User: The target is an Enterobacter fimbrial protein: MGTISVPETCTINAGQIIQVNLGDVGAGRFGAKGQKPEGYTPVTTSAPVTCNDAAAQRNVKVSLAATPSAGLNTAIRTSNPDVGVVVTDVNDRVVQPNVGTLPLRLTSNGAGRNDGTVTMKAFPVSTTGRPPAHGNFSATAAITVTFD
The starting minibinder is: QRIRGKGLEIILKEDLEEIVELLKKYKGSDDFRYNFDPDTGALIIYYNDKPVEKLKSFQEILEFLEKLRKEVEEKEKKQ

A model of the two together, with the target as the first chain:
């Protein structure tokens, strides 16, 4: 005696890691703390999303969980402490780690599932306001889908 | 003088939660939990508050999840 509900479930990027390759950047291109490097085009990454029928036509958010850079909470910490990664939405609004969200609209695919695309931009930044130490950098984050 | 970005790796948090749910199903116990470190990408799985798995990268996490999916599917077919 009760209502049986089906929880919302989604698959993002066909169940694969989303990889955002930021490329090489000359250290002299980095400017003020948190500033996009001069001449750098943010890397756009899109990942398909498919959700079950329980997610139909819902307003959906994508949250970003990551360790912020020391002294720069708008950026994700990387293996190079002089470098952070800023993530934005398509309108260049910063998605602050553990605070911001990316919008996601789901539309019915006519076969009992709902599809959308999550799109983000990313670029490296100086965490100090000085040219970063040379070398490799890498970062990790988690995303989650939340429903209204 | 070059800053070389291997980049940003992003995992779906629900995949981490699925690992725990599949372990509960596979072992028939609710005593699993995890700790995920987003700074390193490492996952530690606990059973009764004792660490039973350490997965040190997103690649290891997804490989473990895929192995676990297959094990649960095989167990369910035999039942």
All complexes here are computer models, and the binding outcomes are predicted from them rather than measured.

What do the mutations I3V and I11L do?

Expert: The mutant scores about level with the reference, the starting design. Val3 keeps most of isoleucine's contacts, including the target's Phe30 and Phe137. Leu11 loses touch with the target's Ala142, but both positions retain their backbone hydrogen bonds.

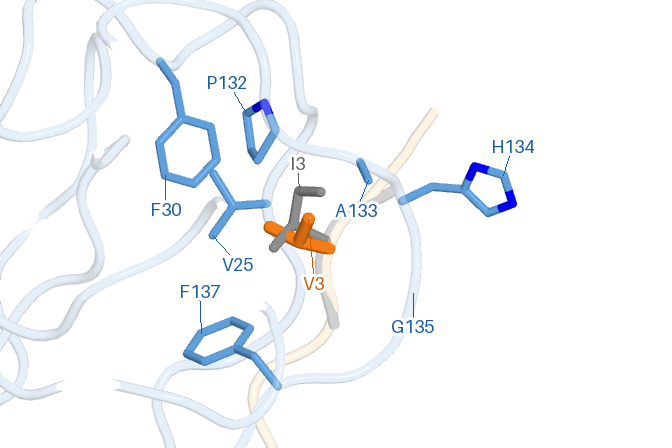
I3V near the target's Val25, Phe30 and Phe137, with the old side chain gray, the new orange and target residues blue. These views use one predicted model apiece and draw its polar contacts as dashes; a bond that most other predictions lack is treated as absent in the text.

User: What about L8A?

Expert: It is predicted to bind worse. Leu8, on the binder's second strand, touches the target's Val20, Ile76, Ala139 and Thr140. Alanine's side chain reaches only Ala139, probably leaving this hydrophobic pocket underfilled.

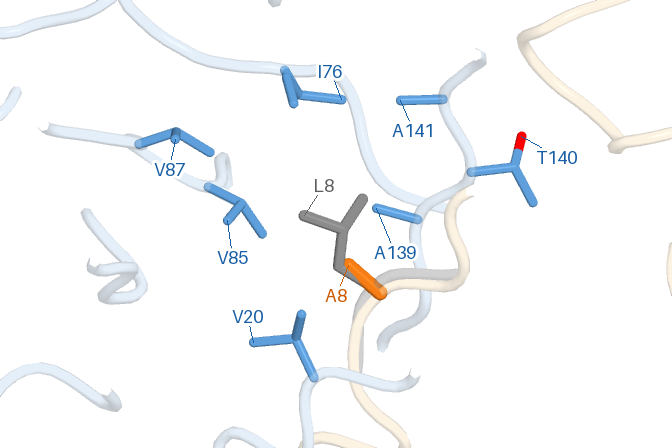
L8A with the target's Val20, Ile76 and Ala139.

User: And Q1Y with R2N, at the N-terminus?

Expert: That pair comes out behind in the prediction. Tyr1 trades a backbone hydrogen bond with the target's Ala27 for contact with His134, while Asn2 loses arginine's contact with the target's Gly26. Either change could be responsible.

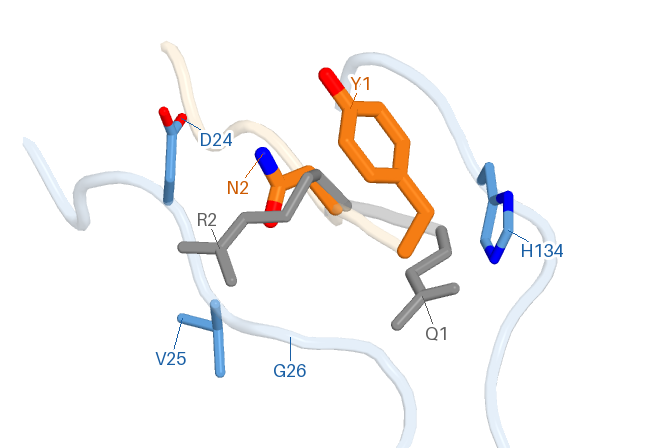
Q1Y and R2N beside the target's Gly26 and His134.

User: How do G7D and K13M fare?

Expert: The mutant scores below the reference. Both positions keep their backbone bonds, and Met13 adds contact with the target's Ala142, but the binder's Leu8 slips away from the target's Ile76. Replacing a flexible loop glycine might disturb its neighbor, though the mutations cannot be separated.

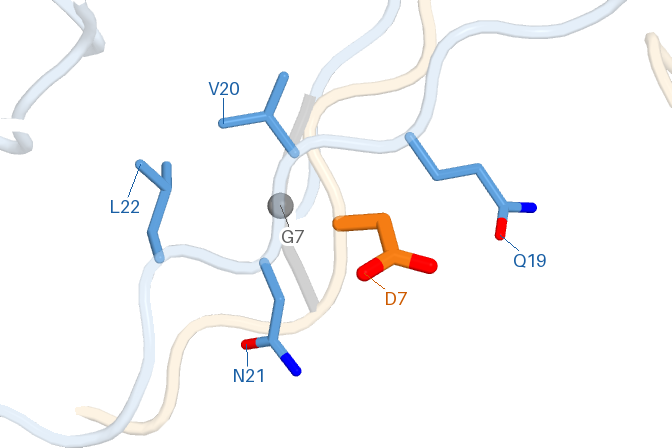
G7D near the target's Gln19, Val20 and Asn21.

User: What happens with I3S?

Expert: Predicted binding is essentially unchanged. Serine gives up isoleucine's contacts, including the target's Phe30, Pro132 and Phe137, yet keeps the backbone bond to Val25. The backbone seems to matter more here than the side chain.

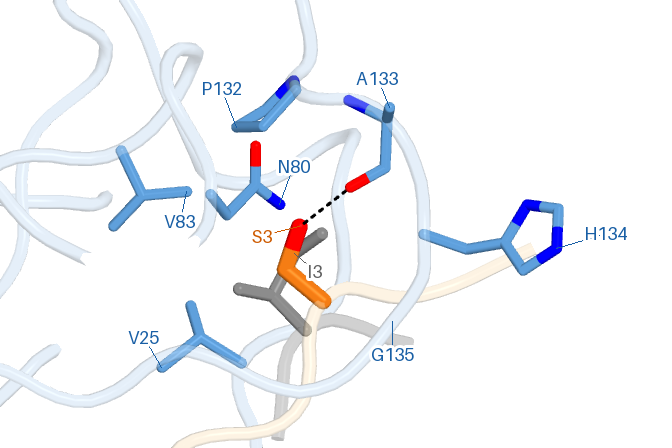
I3S with the target's Val25, Pro132 and His134.

User: And R2A?

Expert: It ties with the reference in the prediction. Ala2 no longer touches the target's Gly26 but still bonds to the backbone of Gly135, so the arginine appears dispensable.

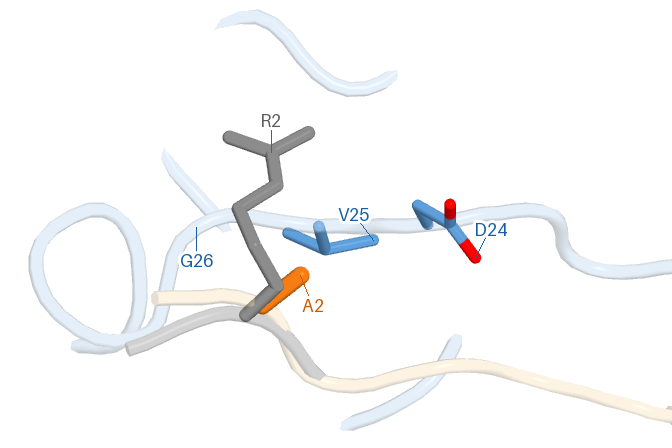
R2A beside the target's Asp24, Val25 and Gly26.

User: What about G5Y together with P38S?

Expert: This mutant is predicted to bind far worse. Tyr5 touches the target's Leu22, Gly23 and Phe137, but the backbone bonds from binder positions 5 and 2 to the target's Gly23 and Gly135 disappear. In another loop, Ser38 exchanges contact with the target's Ala66 for hydrogen bonds to Thr67.

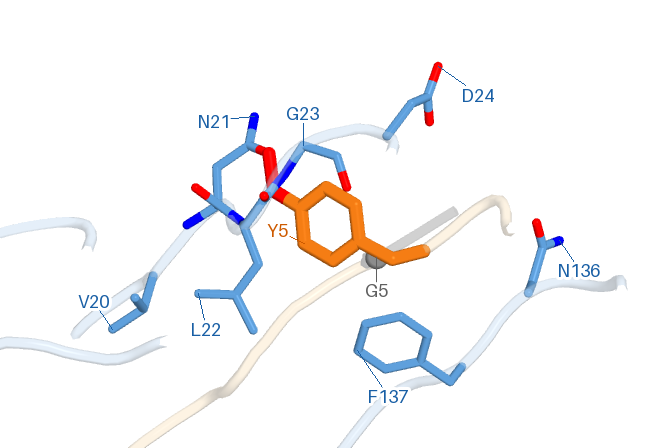
G5Y among the target's Leu22, Gly23 and Phe137.

User: How about I10F and E14L?

Expert: They score far below the reference, and the model cannot place the binder reliably. In the reference, Ile10 sits among the target's Ile18, Met120 and Ile143, while Glu14 hydrogen-bonds to its Thr144 and Val145. Phenylalanine may crowd the pocket, and leucine's side chain cannot form those bonds.

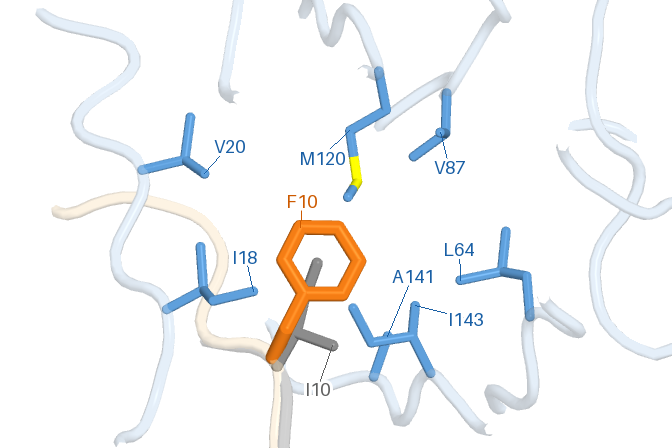
I10F with the target's Ile18, Met120 and Ile143.

User: What does L8Y do?

Expert: It falls far behind in the prediction, with no trustworthy binding arrangement. Tyrosine would put a large ring and a polar hydroxyl into leucine's greasy pocket, and either might fit poorly.

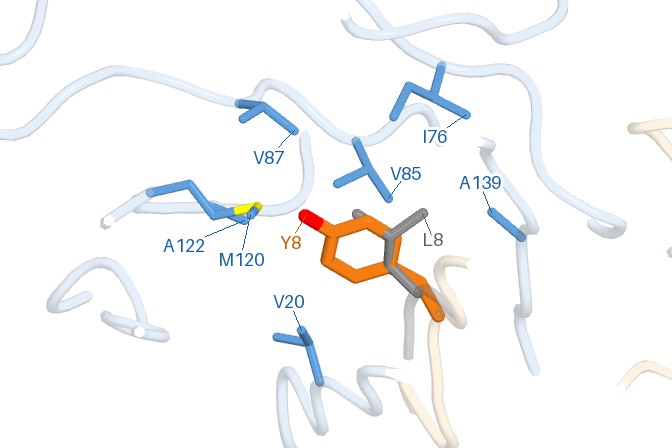
L8Y near the target's Val20, Ile76 and Val85.

User: And L8F paired with E14P?

Expert: Predicted binding is much worse, and the binder's position is again uncertain. Proline removes Glu14's hydrogen-bonding side chain and could distort the binder's first helix, but this pair cannot show which mutation is costly.

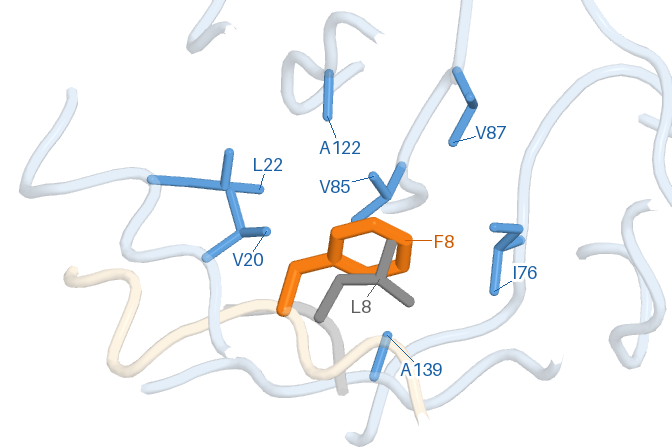
L8F with the target's Val20, Ile76 and Val87.

User: What about G5Y alone?

Expert: It scores far below the reference. The same backbone bonds to the target's Gly23 and Gly135 vanish, so tyrosine is damaging without P38S. This loop probably needs glycine's small size or flexibility to lie against the target.

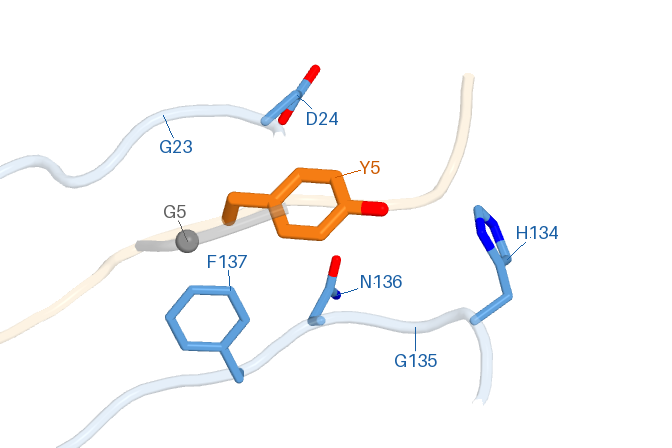
G5Y near the target's Gly23, Gly135 and Phe137.

User: And L8F alone?

Expert: It is predicted to bind about as well as the reference. Phe8 keeps the backbone bond to the target's Val20 and extends to Val85, Val87 and Ala122. Since a ring fits, tyrosine's hydroxyl is its likely problem, and the previous phenylalanine mutant probably suffers from E14P or the combination.

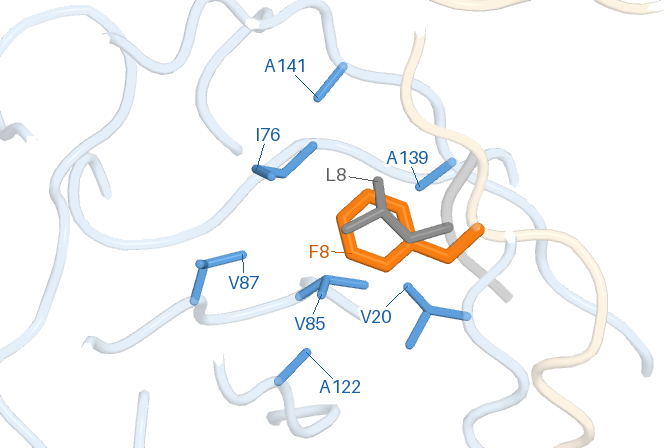
L8F among the target's Val85, Val87 and Ala122.

User: What happens with L12S?

Expert: It comes out ahead in the prediction and becomes the reference. Ser12, ending the second strand, touches the target's Ile12 as leucine does. Elsewhere, the binder's Ile10 reaches the target's Leu64, its Asp15 hydrogen-bonds to the target's Gly15, and its Leu62 touches that glycine. A smaller residue may let the binder settle closer.

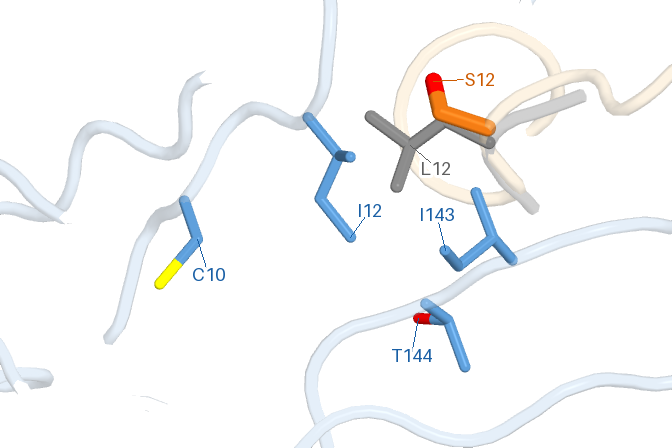
L12S beside the target's Cys10, Ile12 and Ile143.

User: What if L8F and I11A are added to that?

Expert: The mutant is predicted to bind far worse. Phe8 still fills its pocket, but Ala11 loses the target's Ala142, and the new contacts with its Leu64 and Gly15 vanish. Phenylalanine's earlier neutrality casts suspicion on I11A, although the background now differs.

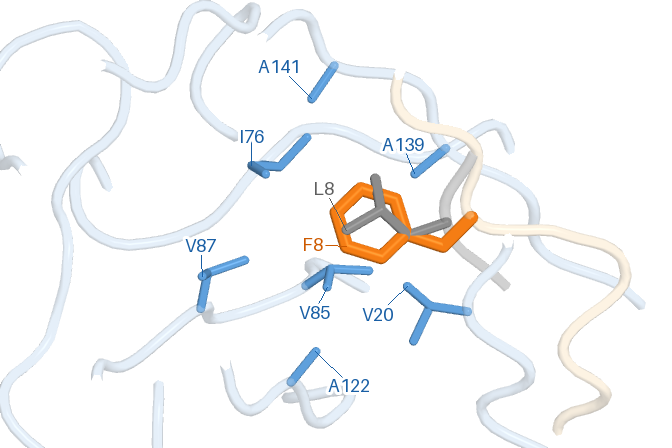
L8F with the target's Val20, Val85 and Ala141.

User: How do I3R and I10G fare?

Expert: They land far behind in the prediction, without a dependable model of the complex. Glycine strips away Ile10's hydrophobic side chain, a plausible cause given that position 3 tolerates serine, though arginine's bulk and charge could contribute.

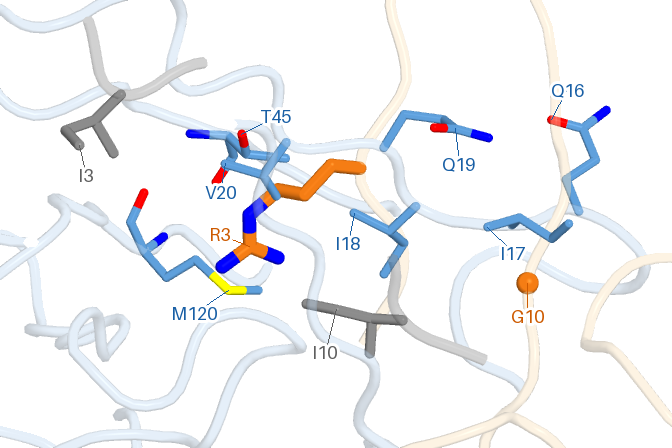
I3R and I10G laid onto the reference's pose, with the target's Ile18, Val20 and Met120.

User: And Q1L with R2F?

Expert: The score stays about level. Leu1 touches the target's His134, and Phe2 its Asp24 and Gly26, without evident benefit. The backbone bond to the target's Ala27 survives, which may distinguish this mutant from the Q1Y and R2N pair.

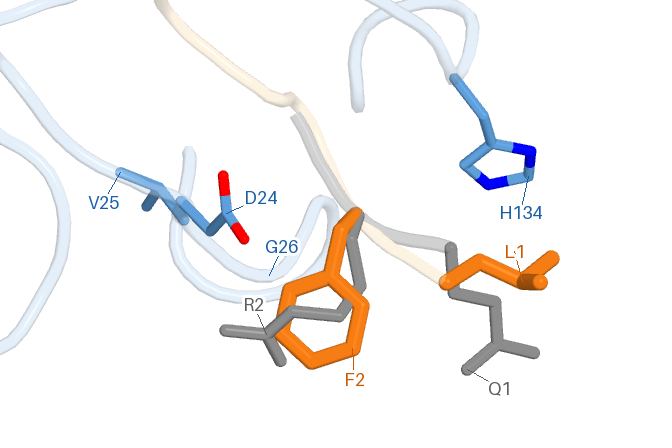
Q1L and R2F near the target's Asp24, Gly26 and His134.

User: What about L8V with F58L?

Expert: This mutant is predicted to bind better and becomes the reference. Val8 keeps its backbone bond to the target's Val20, while its side chain leaves Val20, Ile76 and Thr140, touching Val85 and Ala139. Leu58, on the second helix, retains contact with the target's Ile17 and Thr140. The contacts do not explain the gain, and neither mutation is isolated.

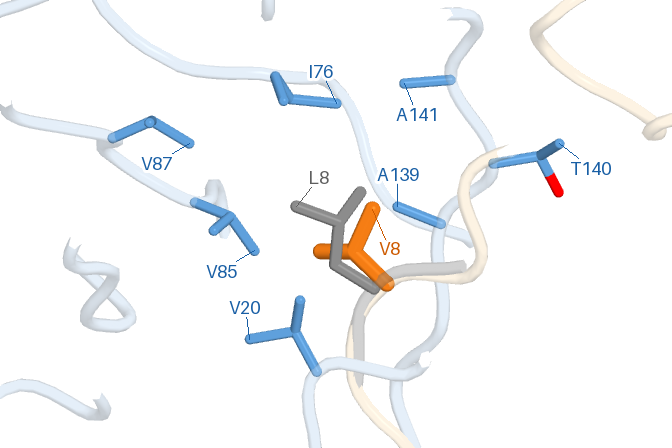
L8V with the target's Val20, Val85 and Ala139.

User: And R4M?

Expert: It scores on a par with the reference, which stays in place. Met4 keeps arginine's contact with the target's Asp24 and the backbone bonds to Gly135 and Phe137, suggesting that the positive charge matters little.

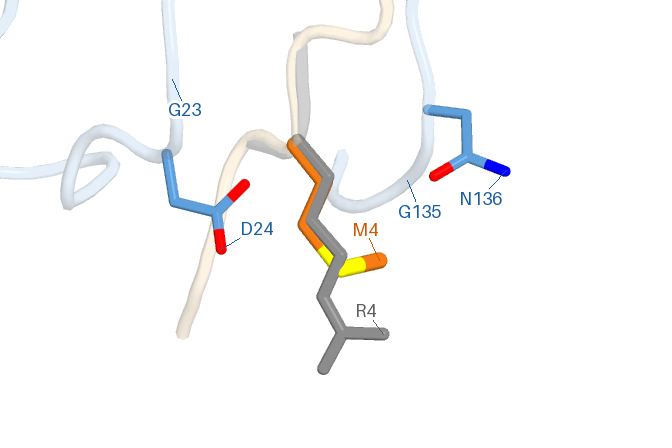
R4M beside the target's Asp24, Gly135 and Asn136.

User: Which design is best overall, and what does this target want?

Expert: The best carries L8V, L12S and F58L, and is predicted to bind far better than the start: QRIRGKGVEIISKEDLEEIVELLKKYKGSDDFRYNFDPDTGALIIYYNDKPVEKLKSLQEILEFLEKLRKEVEEKEKKQ

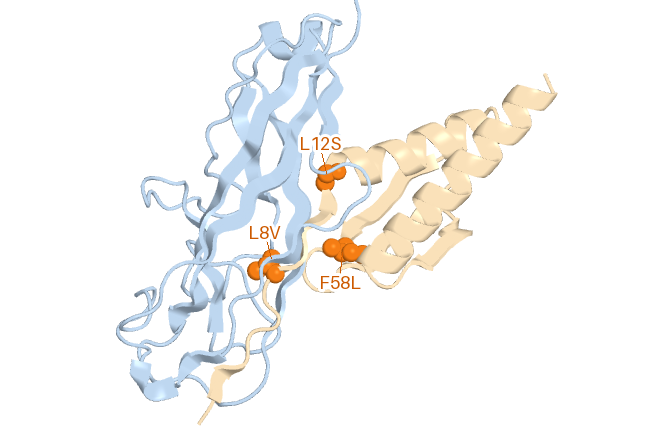
The final complex, target pale blue and binder pale orange, with changed side chains as orange spheres.

The predictions favor an extended binder segment whose backbone pairs with the target on both sides, along Ile18 to Ala27 and Gly135 to Ile143. Binder positions 1 to 4 tolerate varied side chains where that pairing survives, while position 5 favors glycine over tyrosine.

Position 8 suits a nonpolar side chain larger than alanine, with valine alongside Leu58 in the best design, and disfavors tyrosine. Position 12 favors serine over leucine.

The predictions also favor keeping Ile10 in its hydrophobic pocket, a bulky aliphatic residue at 11, and Glu14 for hydrogen bonds to the target's Thr144 and Val145, though that evidence comes from paired mutations. They argue against trading backbone bonds for extra side-chain contact.